# Fitting a nanobody to a Trm112p-like protein

How can a binder cover a greasy surface while also satisfying the charged and polar groups among it? That is the problem at this site on a eukaryotic Trm112p-like protein, where helices and loops place phenylalanine, leucine and methionine alongside lysine, arginine and asparagine. All structures and binding effects here are computational predictions, with no experimental measurement behind them.

Target sequence: MRLMTHNFLLCNVAVRNRVDFSTVEMRLEEREDDFNREFILKLIKKIDWAAFRSGAADIGYTIPETLPSDLNDEVLKNIHHALLELEVMSGKLVCRHCGREYVIEQGIPNMLLREDEV

Starting nanobody (VHH): QVQLVESGGGLVQAGGSLRLSCAASGSISSLGLMGWYRQAPGKERELVAAIISNGGTDYADSVKGRFTISRDNAKNTVYLQMNSLKPEDTAVYYCNFLDIEGFSGSEGEFDYWGKGTPVTVSS

In silico complex, binder last:
């Protein structure tokens, strides 16, 4: 699971509440992905920067407190690396509000609700 | 390649309801971000509502409690139920899909837009 995916995930029980990575038994891998300037520029207009920084901190990566005003290639490549090239292969997401856990296996978060949660 | 087709726009009186549909054709990632944007004359395009394939939603403050976004994954279709419409909701409504899970940096398009469907709310 990439930080890009994490940024658009919300708790399916406590609607509009964020989910956090648990550091317990978390397995992180790095991967290479080709840099696409236009994709990153469009993506940063849609992401929640605070949620991105928070998710990055949970996995041990430091993101500036605010989006830099100068979006040069060095800045965009750092954003690209953090959003697309760091992958949580196994671990858990935990809702800040209700404590609901969502398991990550083989890089895929299980966001399915039980019938009594629908 | 993905194509987006909006429908359901039209003229409605204030206090009325409309339901917009956006049908997507082609290959779509299961975790893609779909949503509705609107643009009134002389204004910038703004987010109205967004939904990710797992059911997570976000709404503009101006539409909360009045609009509901929903998704039918089997039909690759997103709906916007618009209730208690106001003249300020008058705009062209655009469907958007950002392919966040299927994206590989060197490949293809990832940001898809429909042609728009006009909505007019008369007082």
């Amino acid at each position: 699971m990439r930080l890009m995916t994490h940024n658009f995930l919300l708790c399916n029980v406590a609607v509009r509440n964020r989910v956090d990575f648990s550091t317990v038994e978390m397995r992180l891998e790095e991967r290479e992905d080709d840099f696409n300037r236009e994709f990153i520029l469009k993506l940063i207009k849609k992401i929640d920067w605070a949620a991105f920084r928070s998710g990055a901190a949970d996995i041990g990566y430091t993101i500036p407190e605010t989006l830099p005003s100068d979006l040069n290639d060095e800045v965009l490549k750092n954003i690209h690396h953090a959003l697309l090239e760091l992958e949580v292969m196994s671990g858990k997401l935990v809702c800040r509000h209700c404590g609901r856990e969502y398991v990550i296996e083989q890089g895929i978060p299980n966001m399915l609700l039980r019938e009594d949660e629908v | 390649q993905v194509q987006l087709v909006e429908s359901g726009g039209g003229l409605v009186q204030a206090g009325g309801s409309l339901r917009l549909s956006c049908a997507a054709s082609g290959s779509i990632s299961s975790l893609g971000l779909m949503g509705w944007y609107r643009q009134a004359p002389g204004k910038e395009r703004e987010l109205v509502a967004a939904i990710i394939s797992n059911g997570g939603t976000d709404y503009a403050d101006s539409v909360k409690g009045r609009f509901t976004i929903s998704r039918d994954n089997a039909k690759n279709t997103v709906y916007l139920q618009m209730n208690s419409l106001k003249p300020e909701d008058t705009a062209v409504y655009y469907c958007n899909f950002l392919d966040i899970e299927g994206f590989s940096g060197s490949e293809g398009e990832f940001d898809y837009w429909g042609k728009g469907t006009p909505v007019t709310v008369s007082s």

Numbering runs sequentially along each chain rather than following an antibody scheme. Every mutation is in the binder, whose variable loops are CDR1, CDR2 and CDR3. Each mutant is built on and compared with the running best, initially the starting nanobody.

## 1. Positions 98 and 110

Q: What happens with L to W at position 98 and F to M at position 110, both in CDR3?

A: Computed binding goes down, and the start remains the running best. There, binder L98 rests against target K46, and binder F110 against target E38, F39 and K42. The mutant has no reliable modelled placement. Tryptophan may be too bulky, or methionine a poor substitute for the ring, but the effects cannot be separated.

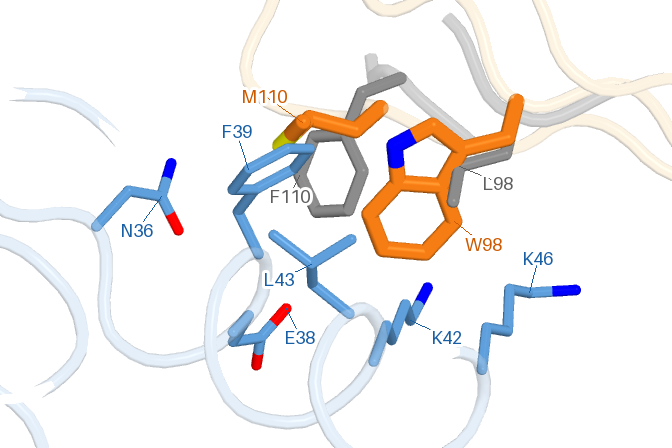
L to W at position 98 and F to M at position 110 are overlaid on the earlier pose, with old side chains gray, new ones orange, and target residues including F39, K42 and K46 blue. In every panel, a dashed line is a polar contact in that particular model; some don't hold up in repeat predictions, and the text doesn't count them.

## 2. Positions 98 and 111

Q: How does CDR3 fare with L to M at position 98 and D to E at position 111?

A: The calculation favors this mutant, which becomes the running best. Binder M98 extends leucine's contact with target K46 to F39, K42 and L43. Binder E111 forms salt bridges with target K42 and K46, where aspartate reaches only K42. Elsewhere, binder E101 gains a backbone hydrogen bond to target R2. Longer, flexible side chains plausibly suit this helix, though neither mutation is tested alone.

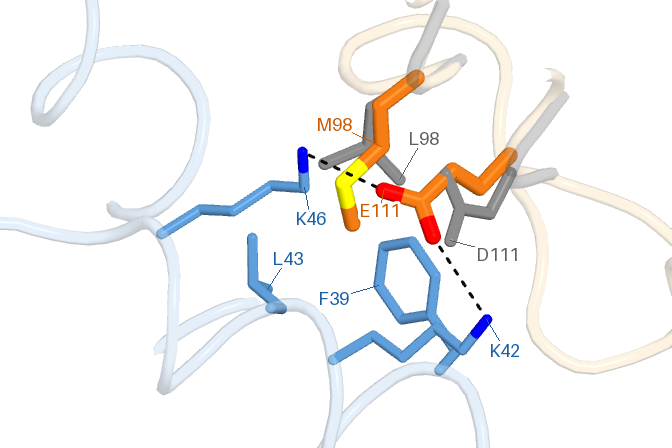
L to M at position 98 and D to E at position 111 appear with target F39, K42, L43 and K46.

## 3. Positions 59 and 107

Q: What about Y to A at position 59 in CDR2 and E to D at position 107 in CDR3?

A: Computed binding goes up, and both mutations are kept. Binder Y59 only grazes target R16, and alanine has no lasting contact. Either acid at position 107 just brushes target N36. These contacts do not explain the gain.

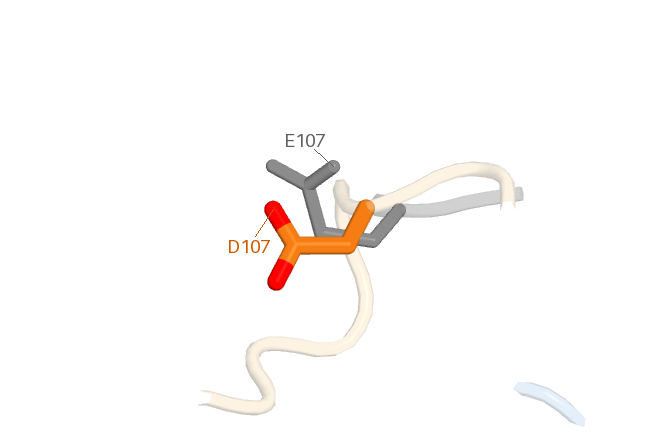
E to D at position 107 is shown, with no target residue near enough to draw.

## 4. Positions 54 and 104

Q: What follows from N to Q at position 54 in CDR2 and S to L at position 104 in CDR3?

A: The pair is strongly disfavored by the calculation and is dropped. In the running best, binder N54 hydrogen-bonds to target N12 and the backbone of L10, and binder S104 to target D33. Disturbing these bonds may matter, but the mutant's placement is too uncertain to tell.

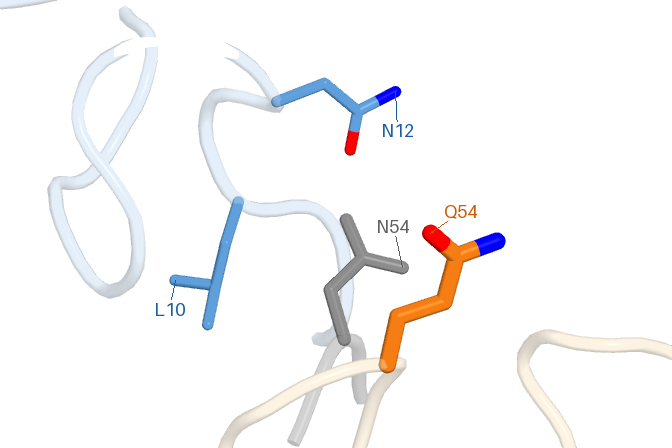
N to Q at position 54 is laid onto the earlier pose beside target L10 and N12.

## 5. Positions 31 and 104

Q: What is the effect of L to S at position 31 in CDR1 with S to P at position 104?

A: This mutant underperforms in silico, so the running best stands. Binder L31's packing against target T5 disappears, as does binder S104's hydrogen bond to target D33. The nanobody shifts, losing the hydrogen bonds of its N54 while gaining salt bridges to target R2 and R18. The new contacts apparently do not repay the losses.

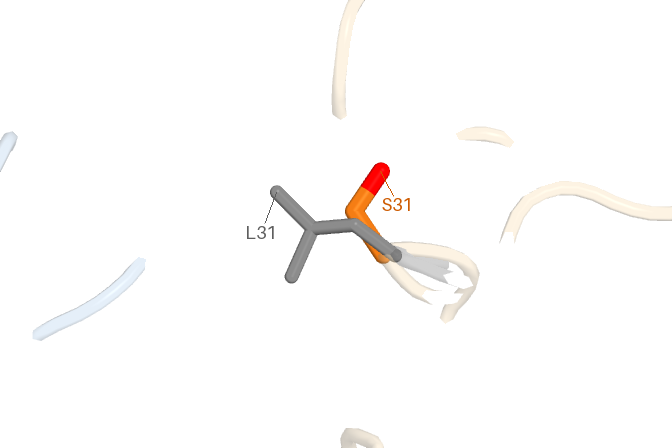
L to S at position 31 is shown with the old binder laid onto the new pose and no target residue within drawing range.

## 6. Positions 105 and 106

Q: How does CDR3 respond to G to D at position 105 and S to V at position 106?

A: Computed binding goes down sharply, and neither mutation is kept. Binder G105 makes a backbone hydrogen bond to target D33, while binder S106 skims target D33 and D34. No dependable pose emerges for the mutant. An added acid may be repelled by these aspartates, or the loop may need glycine's flexibility.

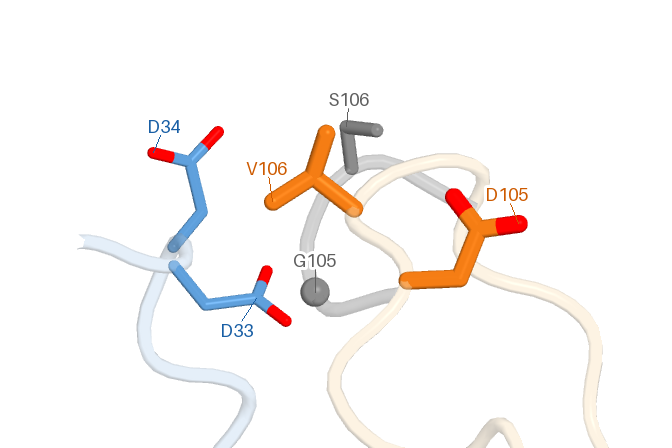
G to D at position 105 and S to V at position 106 are overlaid on the earlier pose near target D33 and D34.

## 7. Positions 53 and 54

Q: What do S to L at position 53 and N to Y at position 54 do in CDR2?

A: Together they outperform the running best in silico and are carried forward. Where serine has no stable contact, binder L53 lies against target T5 and F8 and forms a backbone-to-backbone hydrogen bond with F8. Binder Y54 trades asparagine's hydrogen bonds for packing against target L9, P109 and M111.

Elsewhere, binder N96 gains a hydrogen bond to target K46, and binder E101 gains a salt bridge to target R2 and a hydrogen bond to T5. Covering the hydrophobic patch probably helps, with credit belonging to the pair.

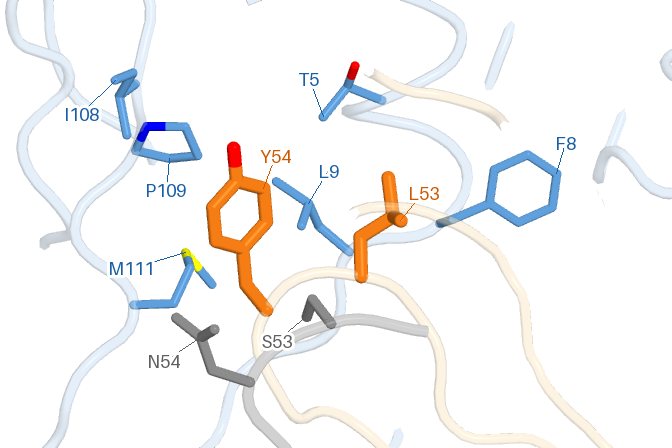
S to L at position 53 and N to Y at position 54 appear with target T5, F8, L9, P109 and M111, the old binder laid onto the new pose.

## 8. Position 104

Q: What does S to D at position 104 do alone?

A: Computed binding goes up, making this the running best. Binder S104 by now only grazes target D33, and aspartate has no steady partner. Nearby, binder S106 gains a backbone hydrogen bond to target N36, so any benefit may come indirectly through the shape of CDR3.

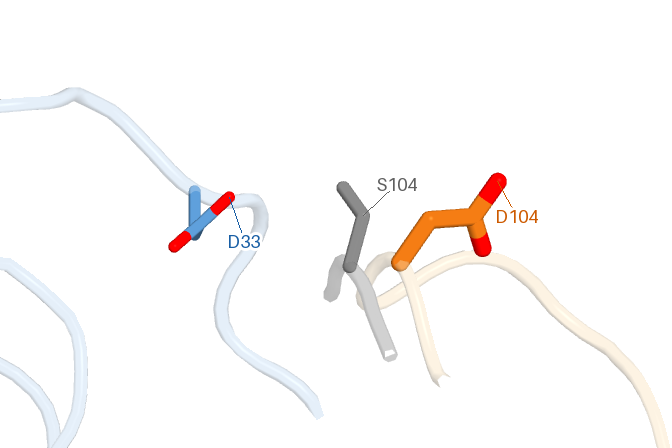
S to D at position 104 is shown with target D33.

## 9. Position 52

Q: How does I to L at position 52 in CDR2 compare?

A: It is favored by the calculation and retained. Leucine keeps isoleucine's contacts with target F8 and L10 but not L9, and binder D58, A59 and K64 lose their contacts with target R16. These losses leave the improvement unexplained.

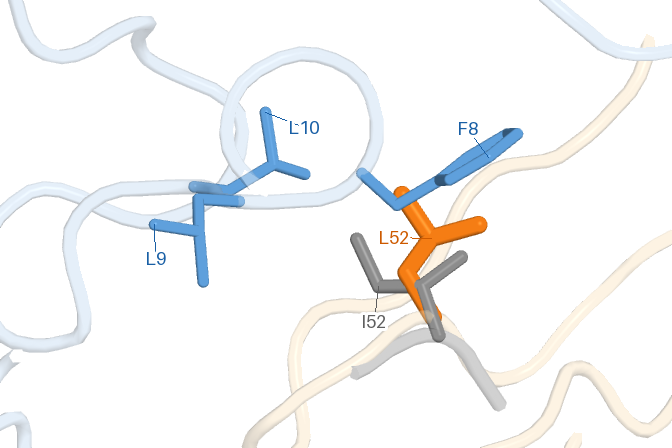
I to L at position 52 appears beside target F8, L9 and L10.

## 10. Positions 101 and 110

Q: What comes of E to S at position 101 and F to Y at position 110 in CDR3?

A: The mutant underperforms badly in silico and is set aside. Serine gives up binder E101's salt bridge to target R2, along with its hydrogen bond and packing at T5. Binder Y110 still meets target F39 and adds a hydrogen bond to N36, but loses E38 and K42. Either the missing charge pair or the reduced ring packing could be responsible.

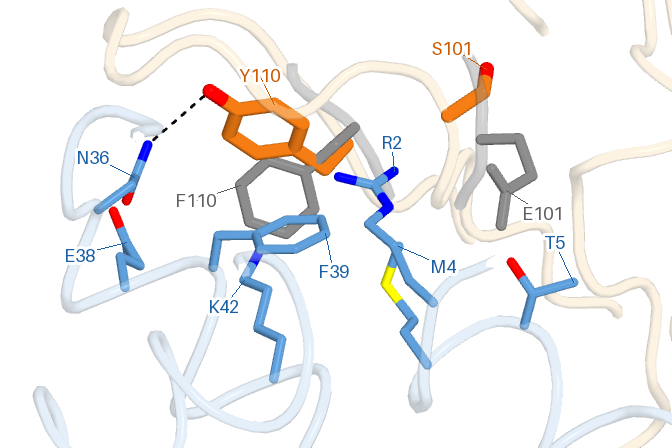
E to S at position 101 and F to Y at position 110 are shown with target residues including R2, T5, N36 and F39.

## 11. Positions 33 and 54

Q: What about L to K at position 33 in CDR1 with Y to I at position 54?

A: Computed binding falls steeply, leaving the running best unchanged. Lysine loses leucine's contact with target F8, and isoleucine keeps only target M111 from tyrosine's patch. The pose shifts: contacts with target R16 return and binder M98 reaches target F8, but binder L52 leaves target F8 and L10, and framework Y37 loses its hydrogen bond to target K46. A charge beside an oily surface and a smaller side chain at 54 are both plausible costs.

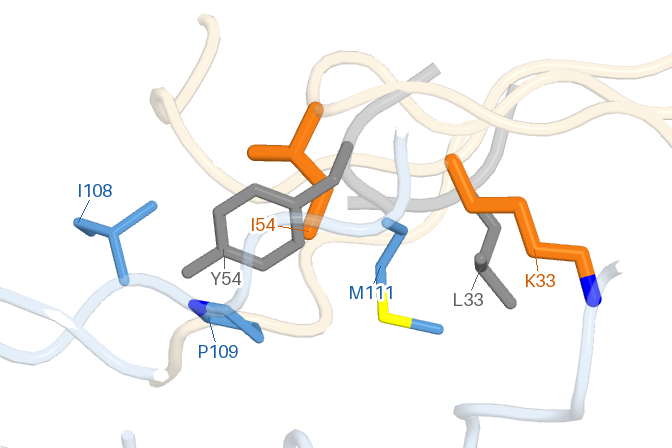
L to K at position 33 and Y to I at position 54 appear with target I108, P109 and M111, the old binder laid onto the new pose.

## 12. Positions 98 and 105

Q: How do M to R at position 98 and G to P at position 105 fare?

A: The calculation strongly disfavors them, and both are discarded. Binder M98 sits against target F39, K42, L43 and K46, while binder G105 lightly touches target N36. The mutant cannot be placed reliably. Arginine may be repelled by the lysines, and proline may distort CDR3.

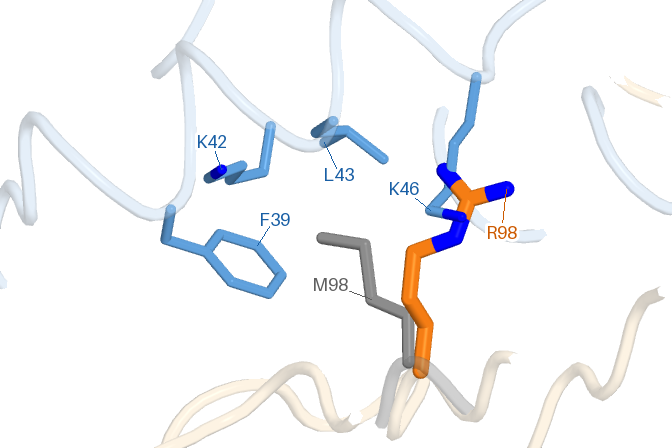
M to R at position 98 is overlaid on the earlier pose with target F39, K42, L43 and K46.

## 13. Position 104

Q: What happens with the reversal, D to S at position 104?

A: Computed binding is essentially unchanged, and the running best keeps D104. Serine brushes target D33, whereas aspartate has no persistent contact. The earlier preference for aspartate may therefore be fragile or depend on the surrounding sequence.

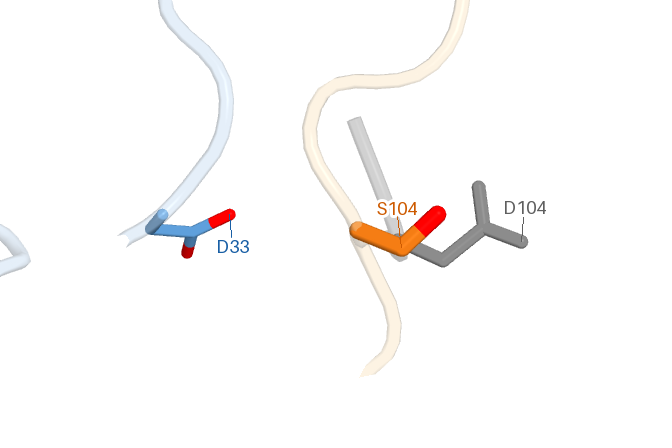
D to S at position 104 appears with target D33.

## 14. Position 53

Q: What does L to I at position 53 do?

A: Isoleucine underperforms in silico, so leucine stays. Binder I53 still touches target F8 but loses the backbone hydrogen bond to it and the packing against target T5. Branching next to the backbone probably hinders this close fit.

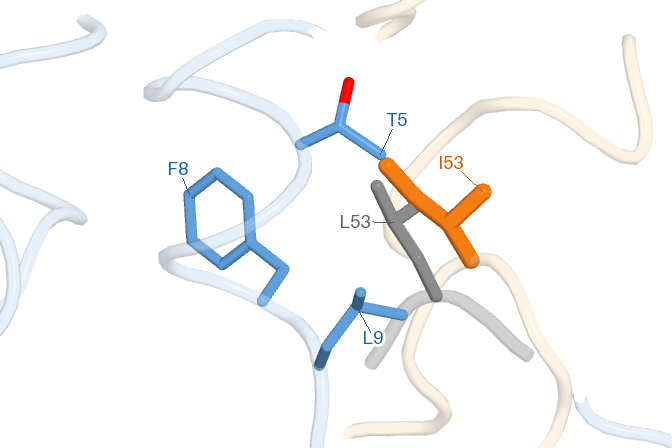
L to I at position 53 is shown beside target T5, F8 and L9.

## 15. Positions 54 and 96

Q: What results from Y to V at position 54 in CDR2 and N to Y at position 96 in CDR3?

A: Computed binding drops a long way, and the mutant is not kept. Valine retains target M111 but loses L9 and P109. Binder Y96 merely grazes target K46, to which asparagine hydrogen-bonds. The nanobody shifts, gaining other contacts with target L9, R16 and P109, while binder L33, Y37 and L53 part from target F8, K46 and T5, respectively. Less coverage at 54, crowding at 96, or both may be to blame.

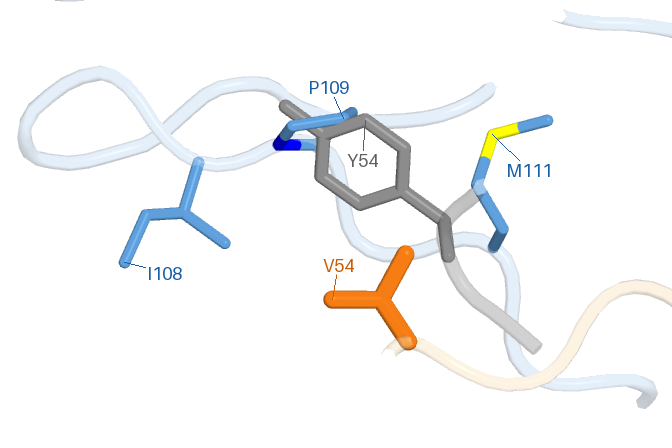
Y to V at position 54 appears with target I108, P109 and M111, the old binder laid onto the new pose.

## The final design

The overall best is mutant 9, which far outperforms the start in silico and has a confidently predicted interface. Its new residues are L52, L53, Y54, A59, M98, D104, D107 and E111.

Final sequence: QVQLVESGGGLVQAGGSLRLSCAASGSISSLGLMGWYRQAPGKERELVAAILLYGGTDAADSVKGRFTISRDNAKNTVYLQMNSLKPEDTAVYYCNFMDIEGFDGSDGEFEYWGKGTPVTVSS

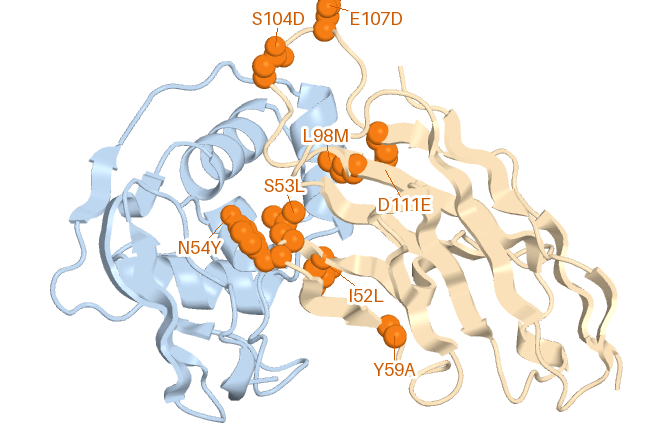
The whole final complex shows the target in pale blue and the binder in pale orange, with side chains that differ from the start as orange spheres.

## What this target wants

The predictions favor hydrophobic cover around target F8, supplied by leucines at binder positions 33, 52 and 53, with a tyrosine at 54 spanning target L9, P109 and M111. Shape matters as well as oiliness: leucine is preferred to isoleucine at both 52 and 53.

Along the target helix bearing F39, the favored design uses a flexible methionine at binder position 98 and phenylalanines at 103 and 110. Polar partners complete the interface: binder E101 pairs with target R2, binder E111 with target K42 and K46, and binder Y37 and N96 hydrogen-bond to target K46.

The predictions disfavor mutants with positive charge at binder positions 33 or 98, large rings at 96 or 98, isoleucine or valine at 54, or replacements for E101, G105 or F110. Each of these warnings comes from paired mutations, so it is less certain than the leucine preferences at 52 and 53, which are tested singly.